# Mutating a minibinder against a putative Yersinia tail fiber assembly protein

The target is a putative tail fiber assembly protein from Yersinia.

Target sequence: MTTYIYSAKNNAFFPVDYLDDYSHWDLSDAVEVSDGVAMEFMGGAPIGKVRAAGVDGHPCWTDKPPALPLSDDELASLARQYRDAFIVATDNMMVSDYSIDDIPLTSTQRTELTVTRAAYRSWPTLAGWPLIELPVIGESDKSRWLLIEAVNNGYVVPEWPPEFR

Starting binder: MLTVKSLRLVGDRLYISFYDLFGNLHTIEVDKDSVKSSIERDDELHFIVKDDDGNNHNLKASKDSEVYDKVAAFLEAHSYR

Predicted starting complex, target first:
């Protein structure tokens, strides 16, 4: 295994055999670290942790700060944008002669469309909004025709609600 | 240096997966302008990216790897040598 040095100033590991490649970095604070330290700290952090420089100049794990919190107003604004994205992507389907591959929507499809758009319009009135899941697209979560057609019209399925609170 | 498995640019965000020294796969999301260093050495691209938490990741991609062309194109467009 290649020997590494750790620079607390840079919060980075550098391979000793290639140090000439890093002459533009200030490595004056760097310390040689054991293979065990390199193996533990160079990879991904444990859940909820980030790598930081310890007071001794060696790497350590510290608690990851929460993601930047959005204000209640910012969250509400984003939620309304995601609701509106579905409405906009399905607006053209509301014309009476809308067709998919020259076949008009069936009455069942038209009902699924209007019920789903109504659910999206009323979504902000639900308990826990804005940090609740968007309504299911369609009358059945196993029927994908409406989702597929919305995507064909430019809808991008968002990831909502956010995980970091 | 950790070996890149995949690299994908989506808008202003760069998604990189790489293997740690145990061989486990990790993924980071960084700003497209986060490369702090890049160099070609021994038929490999070596580069450092700084993530949003302040960690610098020293990564490599071999010319023989499937990811090389994506890494090379990204570095040409988004970093200084």
């Amino acid at each position: 295994m290649t020997t590494y040095i750790y620079s607390a100033k840079n919060n980075a590991f550098f391979p000793v055999d290639y140090l000439d490649d890093y002459s533009h970095w200030d490595l004056s604070d760097a310390v040689e670290v054991s293979d065990g330290v390199a193996m533990e700290f160079m990879g991904g952090a444990p859940i909820g942790k980030v790598r930081a420089a310890g007071v001794d100049g060696h790497p350590c794990w510290t608690d990851k700060p929460p993601a930047l919190p959005l204000s209640d107003d910012e969250l509400a604004s984003l939620a309304r944008q995601y609701r509106d994205a579905f409405i906009v992507a399905t607006d053209n389907m509301m014309v009476s002669d809308y067709s998919i591959d020259d076949i008009p929507l069936t009455s069942t499809q038209r009902t699924e469309l209007t019920v789903t758009r109504a659910a999206y319009r009323s979504w902000p009135t639900l308990a826990g909004w804005p940090l609740i899941e968007l309504p299911v697209i369609g009358e059945s979560d196993k029927s994908r025709w409406l989702l597929i057609e919305a995507v064909n019209n430019g809808y991008v399925v968002p990831e909502w609600p956010p995980e970091f609170r | 240096m950790l070996t890149v498995k995949s690299l994908r640019l989506v808008g202003d965000r760069l998604y990189i997966s790489f293997y740690d020294l145990f061989g486990n796969l990790h993924t980071i999301e960084v700003d497209k302008d986060s490369v702090k260093s890049s160099i070609e050495r021994d038929d490999e691209l070596h580069f450092i990216v700084k993530d949003d938490d302040g960690n610098n990741h020293n990564l490599k991609a071999s010319k023989d790897s499937e990811v090389y062309d994506k890494v090379a194109a990204f570095l040409e467009a988004h970093s200084y040598r």

Every structure and every effect on binding here is a computed prediction, not a measurement.

## Candidate 1: H46->F

Binder H46 sits on a strand against target Y18. Relative to the starting design, H46->F makes a far poorer predicted binder. The model finds no reliable way to dock it. Phenylalanine keeps a ring but cannot hydrogen-bond, so histidine's polarity or smaller size may matter.

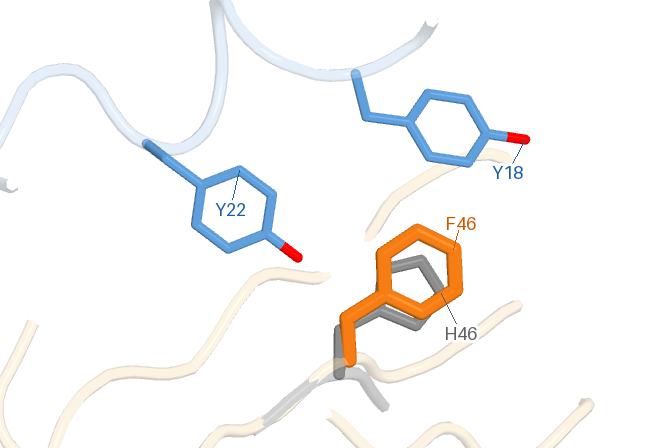
H46->F near target Y18 and Y22, with the old side chain gray, the new one orange and target residues blue. Each close-up shows one of several predicted models, with close polar atoms joined by dashes; a bond that most other predictions lack is treated as absent in the text.

## Candidate 2: D53->F

Binder D53 lies in a loop touching target V50. With D53->F, the variant is predicted to bind tighter than the starting design. The ring keeps V50 and reaches target K64 and P65, while binder L21 picks up target M42. Valine, proline and the lysine's carbon chain probably suit an aromatic group better than a carboxylate. D53->F is carried forward.

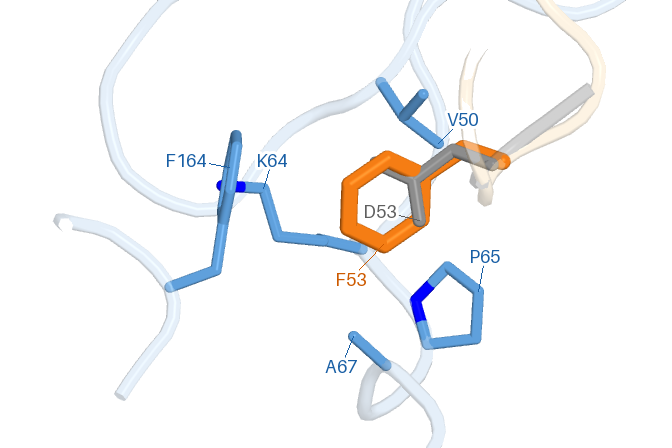
D53->F with target V50, K64, P65, A67 and F164, the old binder overlaid on the new pose.

## Candidate 3: I48->L/N58->L

On the binder's strands, I48 rests against target F14, Y22 and W25, and N58 hydrogen-bonds to target Y22. Together, the mutations hurt modelled binding badly. The binder shifts: L48 loses Y22, L58 touches P15 and Y22 without the hydrogen bond, and binder N56 leaves W25. A disturbed fit around Y22 is plausible, but neither mutation can be blamed alone.

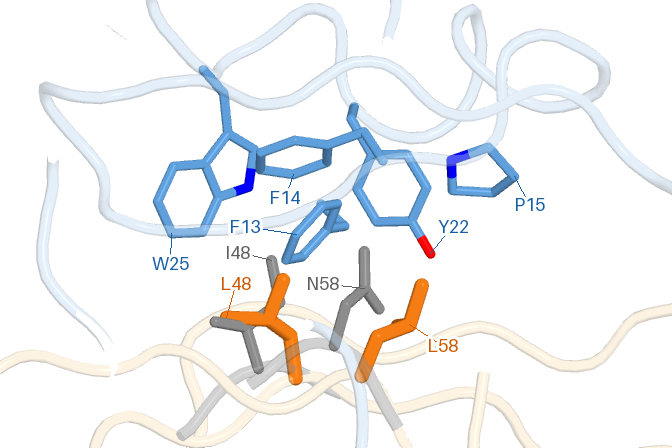
I48->L/N58->L with target F13, F14, P15, Y22 and W25.

## Candidate 4: H46->Q

Binder H46, next to target Y18, now becomes glutamine. The predicted consequence for complex formation is a large loss, with no dependable binding mode. Since a polar side chain fails as an aromatic one did, the position may need histidine's combination of ring shape and polarity.

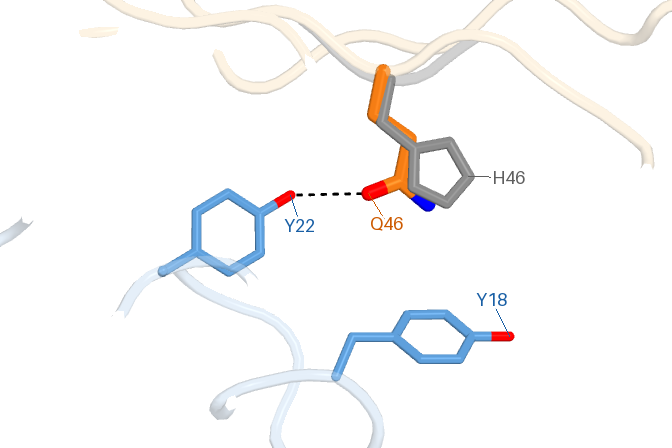
H46->Q beside target Y18 and Y22.

## Candidate 5: L2->R/I48->V

Binder L2, in the N-terminal loop, touches target M42, while binder I48 meets the target's aromatic F14, Y22 and W25. Carrying L2->R/I48->V, the binder is expected to attach far less firmly. No convincing complex emerges. A charge beside methionine or a shorter side chain against the rings could each weaken hydrophobic contact, and this pair cannot separate them.

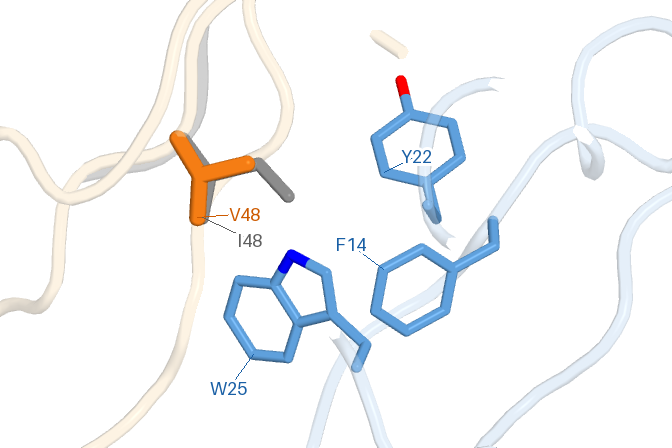
I48->V with target F14, Y22 and W25, the variant overlaid on the earlier design's pose.

## Candidate 6: M1->R

Binder M1 lies against target P15 and Y18, and its backbone hydrogen-bonds to target Y4. Predicted affinity for M1->R drops sharply, and the model cannot place the binder with confidence. Arginine could make the same backbone bond, so the likelier problem is its charge among nonpolar and aromatic neighbours.

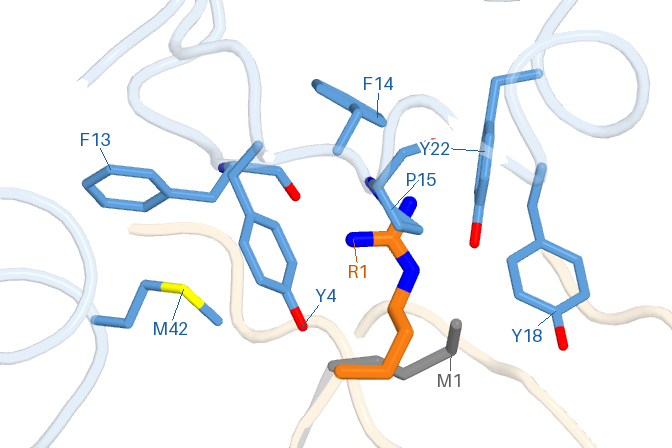
M1->R among target Y4, F13, F14, P15, Y18, Y22 and M42, the variant overlaid on the earlier design's pose.

## Candidate 7: H46->F with F53 present

The same swap beside target Y18 is now made in the binder carrying F53. Relative to the best design so far, it gives a much poorer predicted binder. F46 holds no consistent target contact, binder L21 loses target M42, and binder R41 fits less closely against target D21. F53 evidently does not compensate for replacing the histidine.

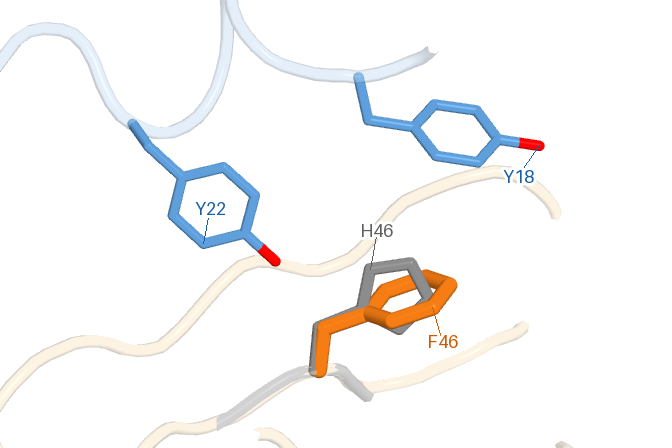
H46->F in the F53 binder, near target Y18 and Y22.

## Candidate 8: R41->K

Binder R41, on a strand, leans on target Y18 and forms a salt bridge with target D21. The R41->K variant and the best design so far are predicted to bind about equally. Lysine preserves these interactions, although binder L21 loses target M42. A long, positive side chain seems sufficient. R41 stays.

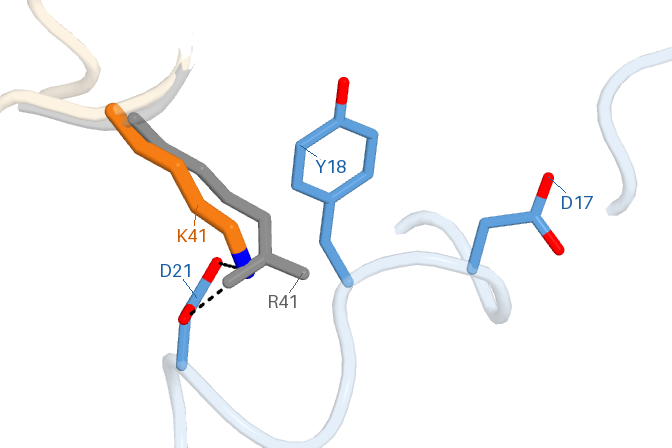
R41->K with target D17, Y18 and D21.

## Candidate 9: S37->Q

Binder S37, on the same strand, touches target H24 at this stage. S37->Q helps computed binding. Glutamine hydrogen-bonds to the target's D21 backbone, H24 and W25, and lies against Y22 and H24, while binder I48 loses target F14. The longer amide probably reaches polar partners that serine cannot. Q37 is kept.

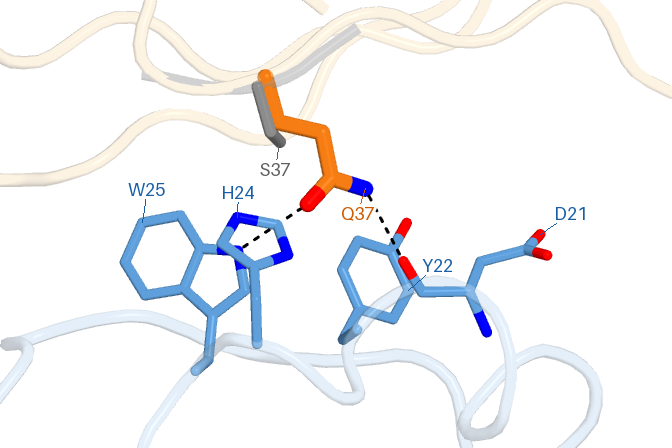
S37->Q with target D21, Y22, H24 and W25.

## Candidate 10: N58->M

This mutation changes only binder N58, the hydrogen-bond partner of target Y22. The modelled result is a loss in binding. Methionine touches target F14, P15 and Y22 but gives up the bond. That polar interaction appears to be worth more than added hydrophobic contact, which also fits the earlier leucine variant.

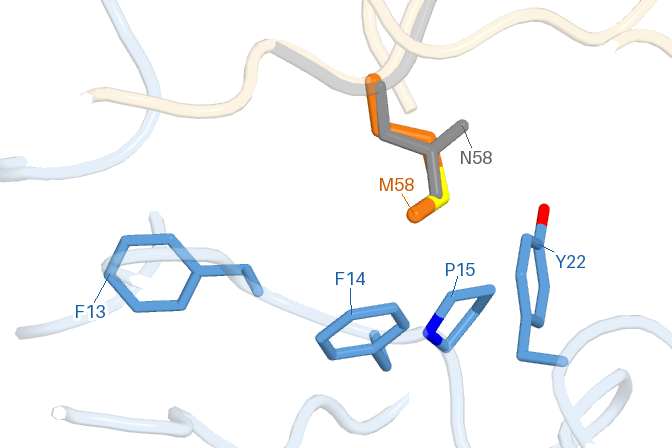
N58->M with target F13, F14, P15 and Y22, the old binder overlaid on the new pose.

## Candidate 11: I39->F/N55->A

Binder I39 contacts target D21, while binder N55, on another strand, hydrogen-bonds to target N11 and touches R51. With both mutations, the binder is expected to attach more firmly.

F39 adds target Y22, A55 keeps R51, and the backbone of binder G54 now bonds to N11. Meanwhile, binder Q37 loses its bond to H24 and binder H46 loses Y18. Either the new ring contact or the rearrangement at N11 could explain the gain. Both mutations are carried forward.

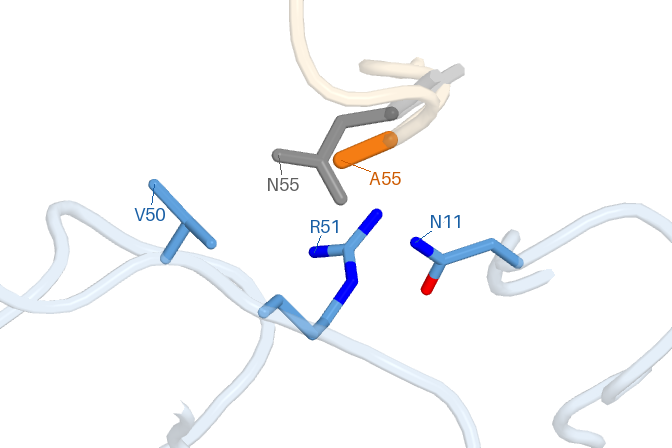
N55->A with target N11, V50 and R51.

## Candidate 12: H26->N

Binder H26 sits on a strand against target G44. Predicted affinity for H26->N stays about the same. Asparagine keeps the contact and adds a hydrogen bond to the G44 backbone, so either polar side chain seems to fit. H26 is retained.

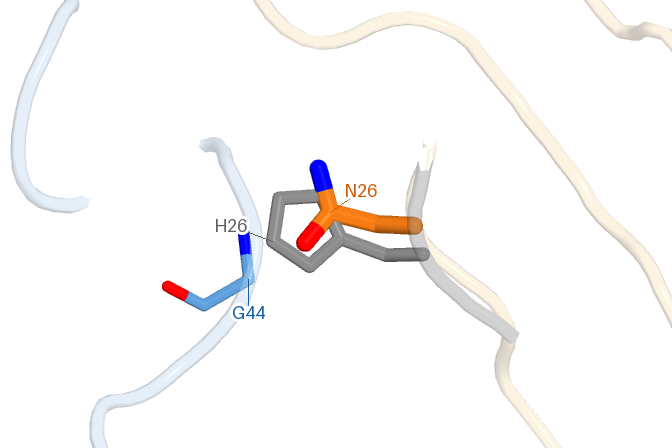
H26->N beside target G44.

## Candidate 13: L21->K

Binder L21, in a loop, touches M39 on a target helix. Relative to the best design so far, L21->K makes a poorer predicted binder.

Lysine still reaches M39. Elsewhere, binder R8 gains target G154 and V156 and binder H46 regains Y18, but binder Q37 loses H24 and the G54 bond to target N11 disappears. A charge probably suits the methionine surface less well, though the scattered changes blur the cause.

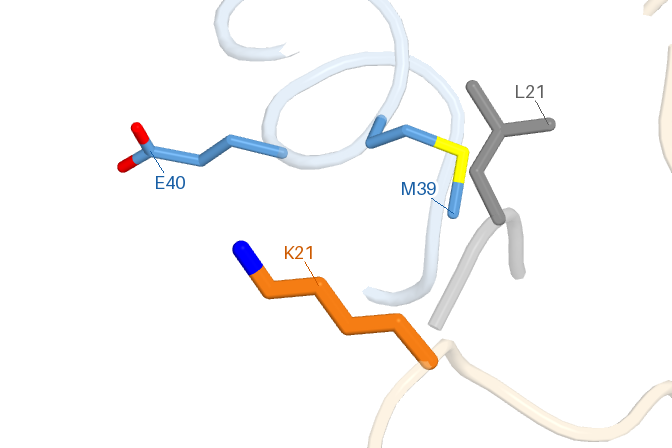
L21->K with target M39 and E40, the old binder overlaid on the new pose.

## Candidate 14: F39->I

Binder F39 touches target D21 and Y22, and this mutation restores isoleucine while leaving A55 in place. The variant is predicted to bind about as well as the best design so far. I39 keeps only D21, binder H46 regains Y18, and binder Q37 loses H24. The ring thus looks dispensable, suggesting that N55->A supplied most of the pair's gain. F39 stays.

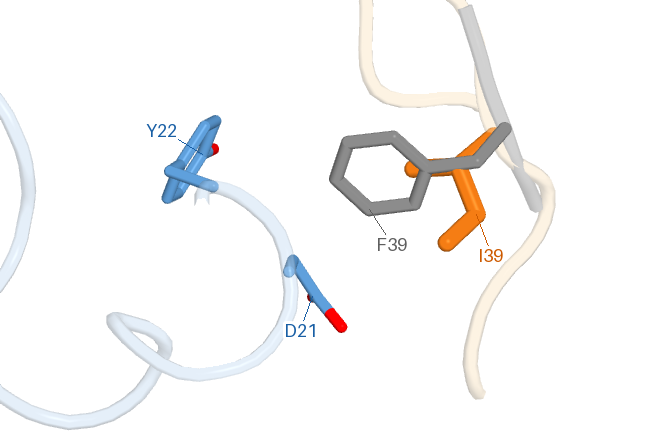
F39->I with target D21 and Y22.

## Candidate 15: F22->Y

Binder F22 is a loop residue resting on target M39. F22->Y neither helps nor hurts modelled binding appreciably. Tyrosine makes the same contact, and its hydroxyl apparently finds no partner. F22 is retained.

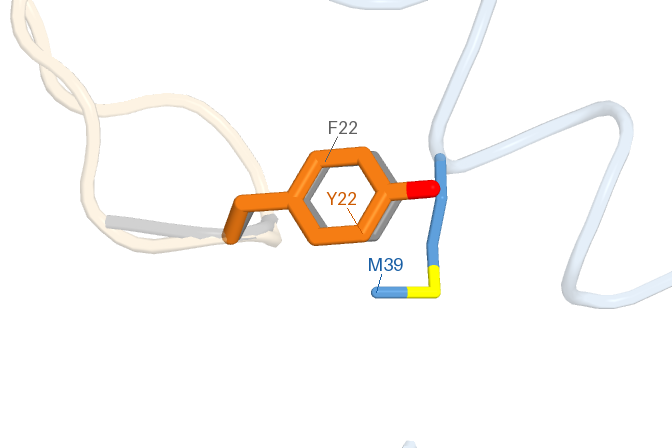
F22->Y beside target M39.

## The final design and what the target wants

The best design overall carries S37->Q/I39->F/D53->F/N55->A. It is predicted to bind far better than the start, with a confidently modelled interface.

Final binder: MLTVKSLRLVGDRLYISFYDLFGNLHTIEVDKDSVKQSFERDDELHFIVKDDFGANHNLKASKDSEVYDKVAAFLEAHSYR

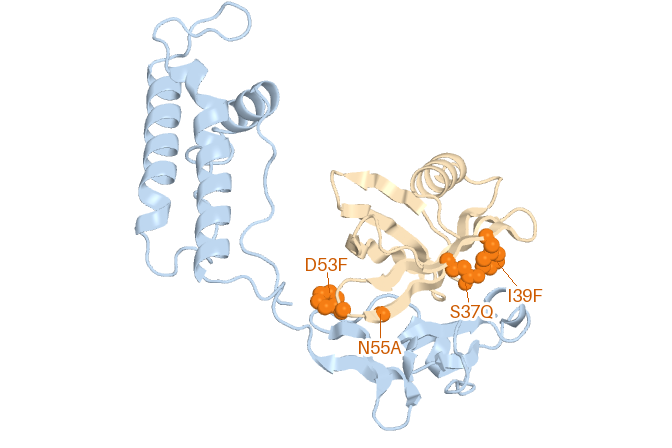
The final complex, with the target pale blue, the binder pale orange and side chains that differ from the start as orange spheres.

Around target D21, Y22 and W25, the predictions favor well-placed polar groups on the binder: glutamine at 37, asparagine at 58, and arginine or lysine at 41. Binder position 39 accepts isoleucine or phenylalanine. I48 is safest left alone, although it was only changed in pairs.

Near target V50, K64 and P65, they favor phenylalanine over aspartate at binder 53. Alanine at 55 appears to help, perhaps by letting the binder's backbone approach target N11, where binder N56 also makes backbone bonds.

Facing target P15, M39 and M42, they favor nonpolar side chains at binder 1, 21 and, less certainly, 2. Binder 22 takes phenylalanine or tyrosine, and 26 takes histidine or asparagine.

The changes to avoid are a positive charge at binder 1 or 21, a hydrophobic residue at 58, and replacing H46. Both substitutes for that histidine fare very badly, yet the final design lacks its contact with target Y18, so contacts alone do not explain its importance.